# Antibody Fv edits against human PPT2

Target, human lysosomal thioesterase PPT2: SYKPVIVVHGLFDSSYSFRHLLEYINETHPGTVVTVLDLFDGRESLRPLWEQVQGFREAVVPIMAKAPQGVHLICYSQGGLVCRALLSVMDDHNVDSFISLSSPQMGQYGDTDYLKWLFPTSMRSNLYRICYSPWGQEFSICNYWHDPHHDDLYLNASSFLALINGERDHPNATVWRKNFLRVGHLVLIGGPDDGVITPWQSSFFGFYDANETVLEMEEQLVYLRDSFGLKTLLARGAIVRCPMAGISHTAWHSNRTLYETCIEPWLS

Starting Fv: VH: QVQLVQSGAEVKKPGSSVKVSCKASGGTFSYYAISWVRQAPGQGLEYLGWIIPMSGIAKYNEKFKGRVTITADKSTSTAYMELSSLRSEDTAVYYCARGPGSTDNSEGYFDYWGQGTMVTVSS VL: DVVMTQSPLSLPVTLGQPASISCRSSQSLVYRDGNTYLYWFQQRPGQSPRRLIYKVSNRDSGVPDRFSGSGSGTDFTLKISRVEAEDVGVYYCMQATHRPYTFGQGTKLEIK

The two are predicted to dock like this:
Amino acid sequence: SYKPVIVVHGLFDSSYSFRHLLEYINETHPGTVVTVLDLFDGRESLRPLWEQVQGFREAVVPIMAKAPQGVHLICYSQGGLVCRALLSVMDDHNVDSFISLSSPQMGQYGDTDYLKWLFPTSMRSNLYRICYSPWGQEFSICNYWHDPHHDDLYLNASSFLALINGERDHPNATVWRKNFLRVGHLVLIGGPDDGVITPWQSSFFGFYDANETVLEMEEQLVYLRDSFGLKTLLARGAIVRCPMAGISHTAWHSNRTLYETCIEPWLS
Amino acid sequence: QVQLVQSGAEVKKPGSSVKVSCKASGGTFSYYAISWVRQAPGQGLEYLGWIIPMSGIAKYNEKFKGRVTITADKSTSTAYMELSSLRSEDTAVYYCARGPGSTDNSEGYFDYWGQGTMVTVSS
Amino acid sequence: DVVMTQSPLSLPVTLGQPASISCRSSQSLVYRDGNTYLYWFQQRPGQSPRRLIYKVSNRDSGVPDRFSGSGSGTDFTLKISRVEAEDVGVYYCMQATHRPYTFGQGTKLEIK
């Protein structure tokens, strides 16, 4: 029998978006219990990410308790950040595969339709003025906004990403790292044609330097300092990188080739 | 332009093993599955299995249960297919082909083929 | 396994005339995502197979427009509007909707 799978959706999203992924899992892993968490749907996905983490934590506890052999997480877009924080705050999680579907793991610095909807006159070069304020940090988008030209503001104002990355001091950082390292595999999925995640390498823990040149995961300070366990996971052989070109942001959970290549092998 | 270059022809005795290599160039090896297909003389095409180089996970046609092993070496952009306990009916040209992969949703099913490797099994 | 049946198995054609090759599957090739994973390959004498058509009707880059694919469900056709000497070879259909992937028996196209 297969481990249960828990699915966490992204911004302005709902459980319905994963109907094709559920079909793929049923075909290749019949009998697998798959739970798509139906929390913080639609506009509720704009709530602060720490609120979302707490809500998702409450939902996964009974699922994990019923599966002592372990579970898998498949977490899409913004949901991948929720899941990573979840794995840091839970000292008793039993997650084997954490599958991150095109998630802005090192942050976002790109104009998107949902940004234009929330802040219709703002451009990415100016969103730091909104996002790096107490008011802005009440929106999930701003919790992972990462302006490479205002790193000092990011480090001081981010209530979420700078904390879970260990870029700003926090009394729980050591415990969070220990908890995250309990994961069996970290599966990173994304690609250059995503069109939303900016830079797309954020899904692989890459990000811009001050000149907007992308530094890969191994060049990031958080990797080099092993702030939350990336270097340890990589050395252990626990990080899987599965880039795929030709997939737009909304198609990661509805692309059969992507599923067969990047997801299916990790659903033991 | 993607190219798949295979190792040279082999002559093997029954009961031995053969390992055929497939080196990819002109593209990203790790992003695409590498599939193996064979063709006995005068016969059609028969699918053997594939590997996902990023994960190292291989999937096999059940007809070859236990005899075929597919591996990949990311550092050399090379996939390998090993067939053990060779029989005379394993005499065939063995092809590697790219796919499934990432160029779009389904364009990556066997879109590029290697030149083929003749494996002859005779006493 | 899904059986792919081609017809005819041998197809002698006069140069400049049309050719049509049929492929029938034992199960529907429509996947739940709405796509139909049916492919056509050409193998010229002494060469590796070359993909001509992907997902029923889409020509690969560099494939002449005299090649076309059509069909749905379980019935598929490859057409060559005007056969040229370079078209000699064996043509295979293949399905990738169901595991394992399977090929038709092949259709040998020859010039009369």
């Amino acid at each position: 029998s297969y481990k249960p799978v828990i699915v966490v959706h992204g911004l302005f999203d709902s459980s319905y978006s994963f109907r094709h992924l559920l079909e793929y899992i049923n075909e290749t892993h019949p009998g697998t219990v798959v739970t798509v968490l139906d929390l913080f749907d639609g506009r509720e996905s704009l709530r602060p990410l720490w609120e979302q983490v707490q809500g998702f934590r409450e939902a996964v506890v009974p699922i994990m308790a019923k599966a002592p052999q372990g579970v898998h997480l498949i977490c899409y877009s913004q949901g991948g950040l929720v899941c990573r924080a979840l794995l840091s705050v839970m000292d008793d999680h039993n997650v084997d595969s954490f599958i991150s579907l095109s998630s802005p793991q090192m942050g976002q610095y790109g104009d998107t339709d949902y940004l234009k909807w929330l802040f219709p006159t703002s451009m990415r070069s100016n969103l730091y003025r909104i996002c790096y304020s107490p008011w802005g940090q009440e929106f999930s988008i701003c919790n992972y906004w990462h302006d490479p030209h205002h790193d000092d503001l990011y480090l001081n104002a981010s209530s979420f990403l700078a904390l879970i990355n260990g870029e700003r001091d926090h009394p729980n950082a050591t415990v969070w790292r220990k908890n995250f390292l309990r994961v069996g595999h970290l599966v990173l999925i994304g690609g250059p044609d995503d069109g939303v995640i900016t830079p797309w390498q954020s899904s692989f823990f890459g990000f811009y330097d001050a000149n907007e040149t992308v530094l890969e995961m191994e060049e990031q300070l958080v990797y080099l300092r092993d702030s939350f366990g990336l270097k340890t996971l990589l050395a252990r052989g626990a990080i899987v990188r599965c880039p795929m070109a030709g997939i737009s942001h909304t198609a990661w959970h509805s692309n059969r080739t992507l599923y067969e290549t990047c997801i299916e092998p990790w659903l033991s | 332009q993607v190219q798949l270059v295979q190792s040279g022809a082999e002559v093997k005795k029954p009961g031995s093993s053969v390992k055929v290599s497939c080196k990819a160039s002109g593209g990203t090896f790790s992003y695409y599955a590498i599939s193996w297909v064979r063709q006995a003389p005068g016969q059609g095409l028969e699918y053997l299995g594939w590997i996902i180089p990023m994960s190292g996970i291989a999937k096999y046609n059940e007809k070859f249960k236990g005899r075929v092993t597919i591996t990949a070496d990311k550092s050399t952009s090379t996939a390998y297919m090993e067939l053990s306990s060779l029989r005379s009916e394993d005499t065939a040209v063995y092809y590697c082909a790219r796919g499934p992969g990432s160029t779009d949703n389904s364009e990556g099913y066997f879109d590029y083929w290697g030149q083929g490797t003749m494996v002859t099994v005779s006493s | 396994d899904v059986v792919m049946t081609q017809s005819p198995l041998s197809l002698p054609v006069t140069l400049g005339q049309p050719a049509s090759i049929s492929c029938r599957s034992s199960q529907s090739l429509v996947y739940r995502d709405g796509n139909t994973y049916l492919y056509w390959f050409q193998q010229r004498p002494g060469q590796s197979p070359r993909r001509l058509i992907y997902k029923v009707s889409n020509r690969d880059s560099g494939v002449p427009d005299r090649f076309s694919g059509s069909g749905s469900g379980t019935d598929f056709t490859l057409k060559i509007s005007r056969v040229e000497a370079e078209d000699v070879g064996v043509y295979y259909c293949m399905q990738a909707t169901h595991r394992p992937y399977t090929f038709g028996q092949g259709t040998k196209l020859e010039i009369k």

The site on PPT2 spanned helices and loops, mainly within residues 43–51, 117–139 and 153–157, and mixed hydrophobic, polar and charged side chains. Numbering is sequential along each chain; antibody residues are marked VH or VL, and unmarked residues belong to PPT2. None of these antibodies was made or assayed, and all structures and outcomes are predictions.

Each mutant was built on and compared with the baseline, the best design up to that point. The first baseline was the starting Fv, which could not be placed reliably on PPT2.

1. VH P100N, S102F, N105Q and S106T, all in CDR-H3, left the prediction as poor as before. Neither design settled into a dependable pose, so no contacts could be compared. The starting Fv remained the baseline.

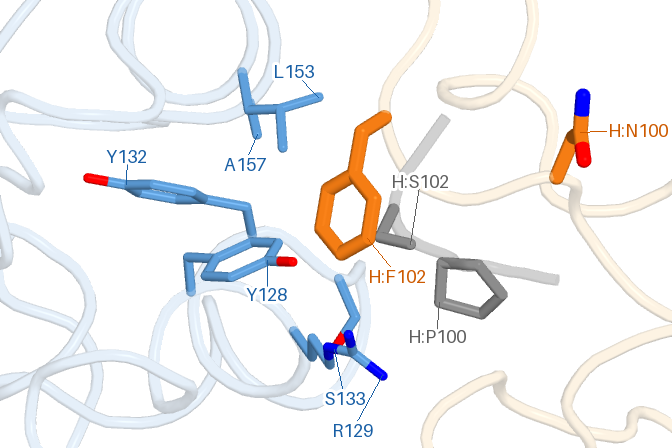
VH S102F and P100N near Tyr128, Arg129 and Tyr132, with the old binder laid onto the new pose (old side chains gray, new ones orange, target residues blue). Each close-up shows one of several predicted models, with close polar atoms joined by dashes; a bond that most other predictions lack is treated as absent in the text.

2. VH S55F in CDR-H2, VH S102F, S106W and E107P in CDR-H3, and VL R59L in CDR-L2 together far outperformed the baseline in silico. A defined pose emerged. VH Phe55 lay against Leu46 and Leu118 and made a backbone hydrogen bond to Arg43, VH Phe102 nestled among Phe119, Trp135 and Phe139, and VH Trp106 rested on Arg129. VH Pro107 and VL Leu59 made no lasting contact. The three aromatic side chains plausibly buried nonpolar surface that serines could not cover, although no edit was isolated. All five were carried forward.

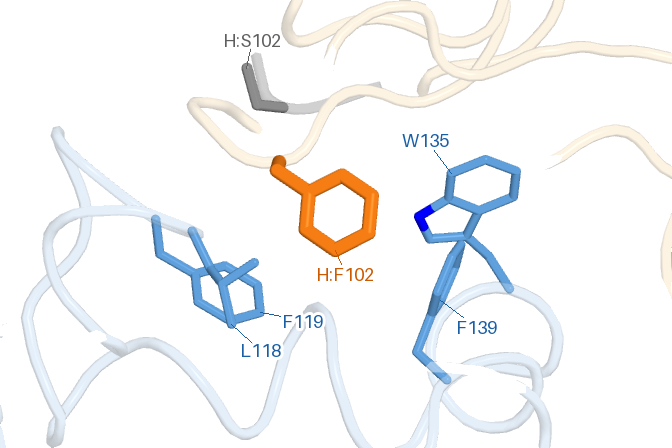
VH S102F among Leu118, Phe119, Trp135 and Phe139, with the old binder laid onto the new pose.

3. The reversion VH P107E, with VL G34A in CDR-L1 and VL Y101W in CDR-L3, was expected to help binding. VL Tyr101 had only grazed Trp135, whereas the larger tryptophan packed against it; the other two positions stayed off the target. Elsewhere, VH Phe102 reached Ile130 and Cys142, and VH Lys59 moved clear of the similarly charged Arg47. Better packing or less repulsion may have contributed, but no single edit could be credited. This mutant became the baseline.

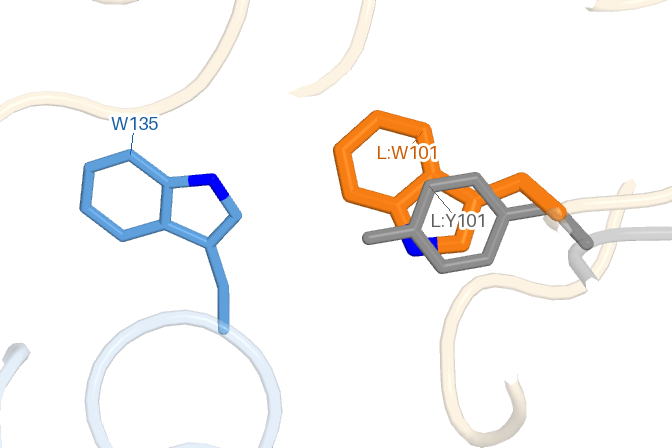
VL Y101W beside Trp135.

4. VH D104E in CDR-H3, with the reversions VL L59R and W101Y, made little predicted difference. Neither VH 104 nor VL 59 engaged PPT2 steadily, before or after. VL Tyr101 gave up most of the contact with Trp135, perhaps offset by VH Ala33 meeting that ring and CDR-H3 reaching Met123. The baseline was retained.

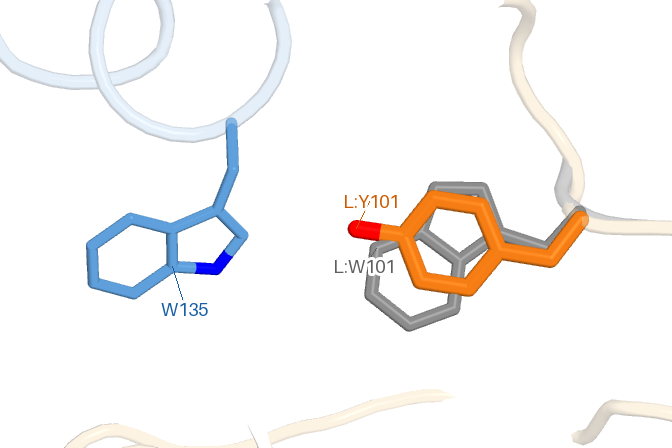
VL W101Y beside Trp135.

5. VL D33N, alone in CDR-L1, underperformed in silico. The aspartate had brushed Tyr132, Ser133, Leu153 and Ala157, while the neutral asparagine hydrogen-bonded to the Tyr132 backbone. However, CDR-H3 lost packing against Cys142 and Asn126, and VH Lys59 again approached Arg47. These shifts may have outweighed the new bond, and the edit was dropped.

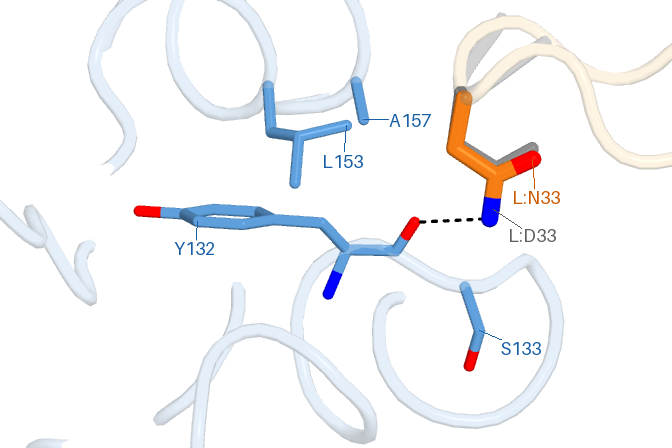
VL D33N near Tyr132, Ser133, Leu153 and Ala157.

6. Combining VH G99E in CDR-H3 with VL L59R and W101Y was expected to hurt binding. The glycine had made no stable contact; the glutamate skimmed Trp135, while VH Trp50 and VL 101 both lost their packing on that ring. Because mutant 4 had tolerated the same VL reversions, suspicion fell on the glutamate, which may have disturbed the loop or placed charge beside a nonpolar surface. None of the edits was kept.

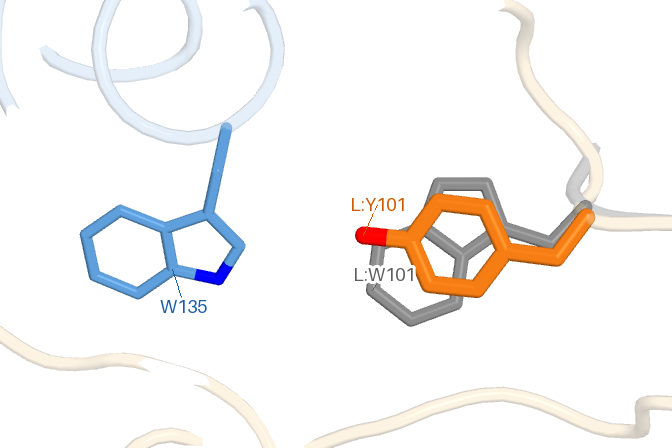
VL W101Y next to Trp135.

7. VH K59R in CDR-H2, with VL D33N and W101Y, roughly matched the baseline in silico. The arginine preserved the lysine's salt bridge to Glu138 but brought positive charge near Arg47. VL Asn33 again bonded to the Tyr132 backbone, and VL Tyr101 scarcely reached Trp135. The contacts did not clearly explain why VL D33N was tolerated here but not alone. The baseline stood.

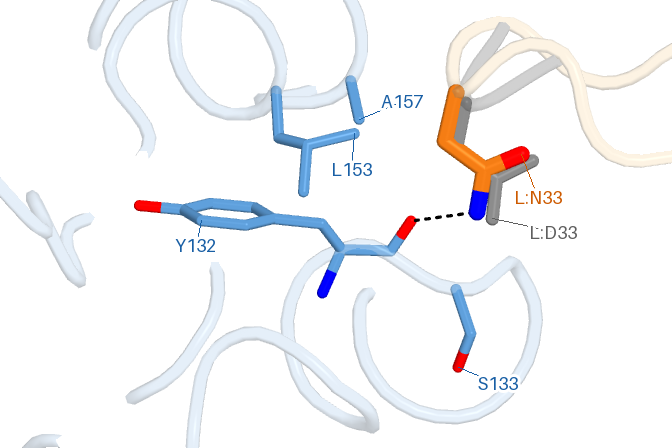
VL D33N beside Tyr132, Ser133, Leu153 and Ala157.

8. With VH K59R and the CDR-L3 edits VL A96S and W101Y, the Fv underperformed in silico. VH Arg59 bridged to both Glu51 and Glu138 and leaned on Pro48, though it sat near Arg47. VL 96 touched Pro134 only lightly as either residue. Packing thinned between VL 101 and Trp135, and CDR-H3 lost Ile130, Cys142 and Asn126. The cause was not isolated, but an extra salt bridge did not ensure a gain, and the mutant was set aside.

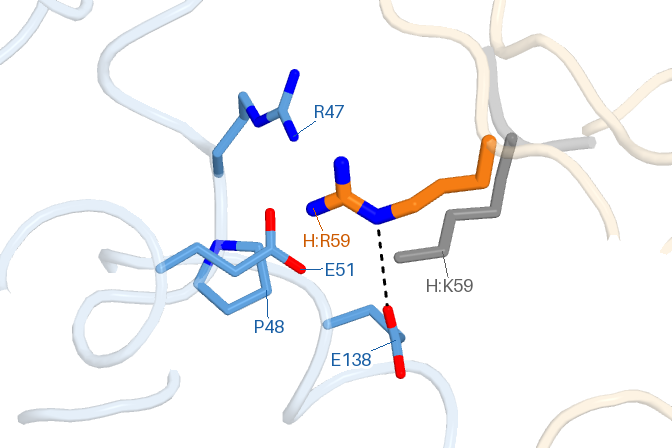
VH K59R near Arg47, Pro48, Glu51 and Glu138.

9. VH N105D, alone in CDR-H3, was expected to help slightly. Neither residue held a contact with PPT2, so the added negative charge presumably acted indirectly, through loop shape or longer-range electrostatics. VH Ala33 gained packing on Trp135, VH Phe55 reached Trp117, and VH Ala58 formed a backbone hydrogen bond to Arg47. CDR-H3 lost the same contacts as in mutant 8, suggesting that those were dispensable. The edit joined the baseline.

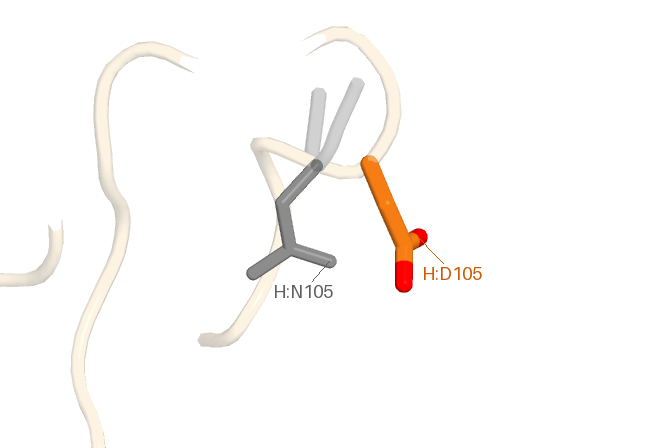
VH N105D, with no target residue close enough to be drawn.

10. VH K59R, VL N35Y in CDR-L1 and VL W101Y left predicted binding about level. In the new baseline, VH Lys59 already paired with both Glu51 and Glu138, so arginine added only proximity to Arg47. VL 35 stayed off the target despite its new ring, and VL Tyr101 made only glancing contact with Trp135. The edits were not adopted.

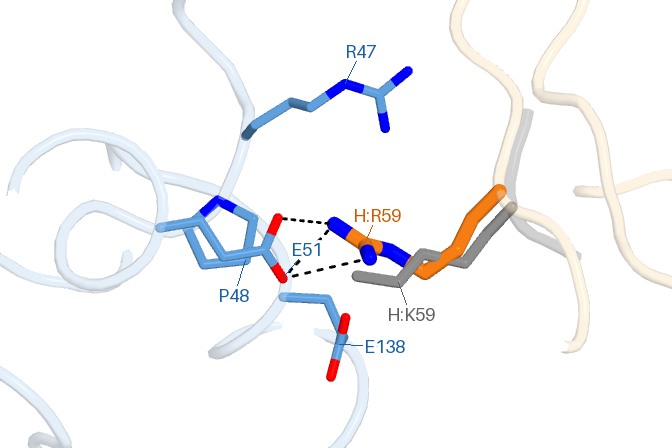
VH K59R among Arg47, Pro48, Glu51 and Glu138.

11. VH K59R and VL W101Y, without other edits, were expected neither to help nor to hurt. Both salt bridges persisted, the arginine lay near Arg47, and contact with Trp135 loosened, while nothing shifted elsewhere. Unless the two effects cancelled, each position accepted either residue, which cautioned against crediting mutant 3 to its tryptophan alone. The baseline was unchanged.

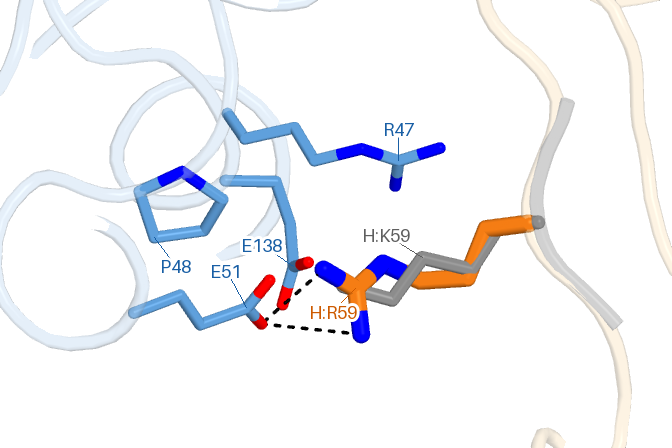
VH K59R beside Arg47, Pro48, Glu51 and Glu138.

12. VH G108Y in CDR-H3, together with VH K59R and VL W101Y, performed much like the baseline in silico. The latter two behaved as in mutant 11, and VH Tyr108, like the glycine, found no steady partner. New polar contacts elsewhere, including a salt bridge from VL Arg99 to Glu51, brought no evident benefit. The mutant was not carried forward.

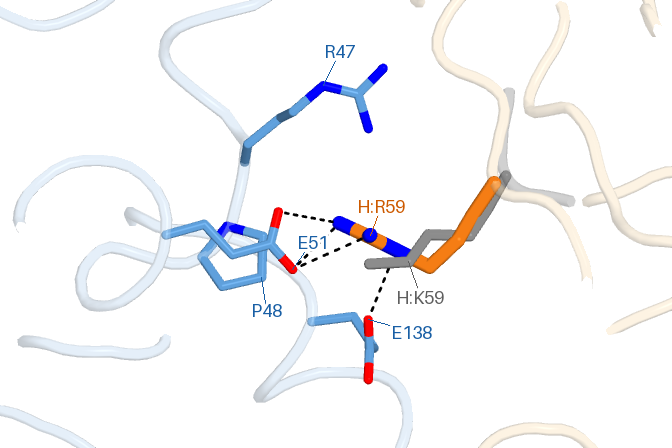
VH K59R with Arg47, Pro48, Glu51 and Glu138.

13. The single CDR-H3 edit VH D104G was about neutral in silico. In this baseline, the aspartate lay against Thr121 and hydrogen-bonded to Ser122. Glycine lost both interactions but kept the backbone hydrogen bond to Thr121. The side chain therefore seemed to contribute little, although new contacts elsewhere, such as VL Asp33 against Tyr132, may have compensated. The aspartate was retained.

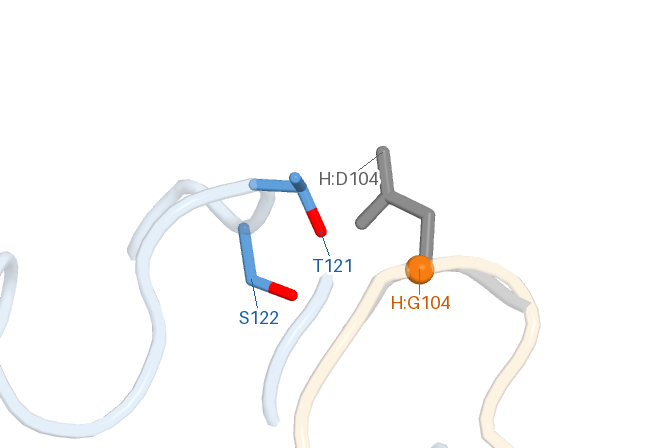
VH D104G beside Thr121 and Ser122.

14. VH M54F in CDR-H2, VH Y109L in CDR-H3 and VL D33I in CDR-L1 were together expected to hurt binding severely. VH Phe54 added Leu118 to the methionine's contact with Trp117, VH Leu109 lost the tyrosine's light touch on Pro134, and VL Ile33 exchanged several faint contacts for packing on Asn156. Meanwhile, VH Ala33 and VH Trp50 came away from Trp135, and VH Tyr31 lost its hydrogen bond to the Trp117 backbone. Disruption around Trp135 was a plausible cause, though no one edit could be blamed. All three were discarded.

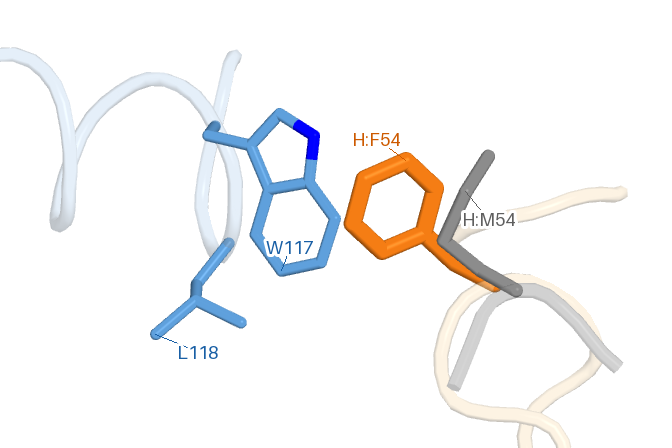
VH M54F beside Trp117 and Leu118.

The best design overall was mutant 9, which far outperformed the starting Fv in silico and had a confidently predicted interface. It carried VH S55F, S102F, N105D and S106W, and VL G34A, R59L and Y101W.

Final Fv: VH: QVQLVQSGAEVKKPGSSVKVSCKASGGTFSYYAISWVRQAPGQGLEYLGWIIPMFGIAKYNEKFKGRVTITADKSTSTAYMELSSLRSEDTAVYYCARGPGFTDDWEGYFDYWGQGTMVTVSS VL: DVVMTQSPLSLPVTLGQPASISCRSSQSLVYRDANTYLYWFQQRPGQSPRRLIYKVSNLDSGVPDRFSGSGSGTDFTLKISRVEAEDVGVYYCMQATHRPWTFGQGTKLEIK

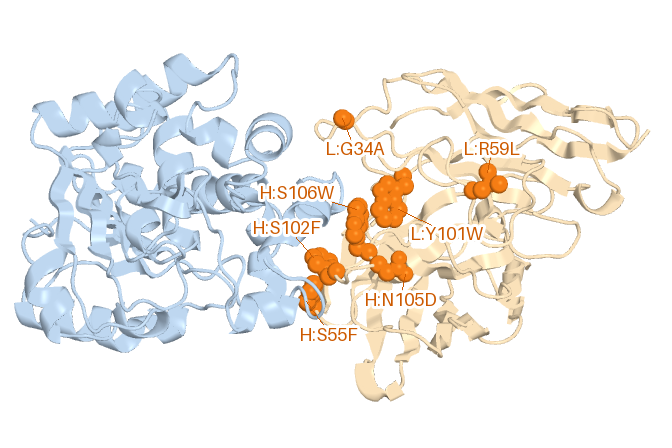
The final complex, with PPT2 in pale blue, the Fv in pale orange and side chains that differ from the start as orange spheres.

Overall, the predictions favored a binder that enclosed Trp135 and Phe139 with aromatic and other nonpolar side chains. VH Trp50, Ile52 and Phe102 contacted both rings, while VH Ala33, VH Pro100, VH Trp106 and VL Trp101 also met Trp135. VH Trp106 extended to Arg129 and Ile130, and VL Tyr31 and Tyr37 covered Pro134. A second hydrophobic patch, formed by Leu46, Trp117 and Leu118, took VH Met54, Phe55 and Ile57. Aromatics at VH 55, 102 and 106 accompanied the largest gain, though their separate contributions remained unknown.

Around this core, the predictions favored aspartate at VL 33 and, slightly, at VH 105. They accepted lysine or arginine at VH 59, facing Glu51 and Glu138, and apparently tryptophan or tyrosine at VL 101. Extra polar bonds were no guarantee of improvement, and rings that missed the target, at VL 35 and VH 108, added nothing evident. The changes to avoid were chiefly combinations that loosened the enclosure of Trp135, as in the two underperforming mutants that pulled VH Trp50 off that ring.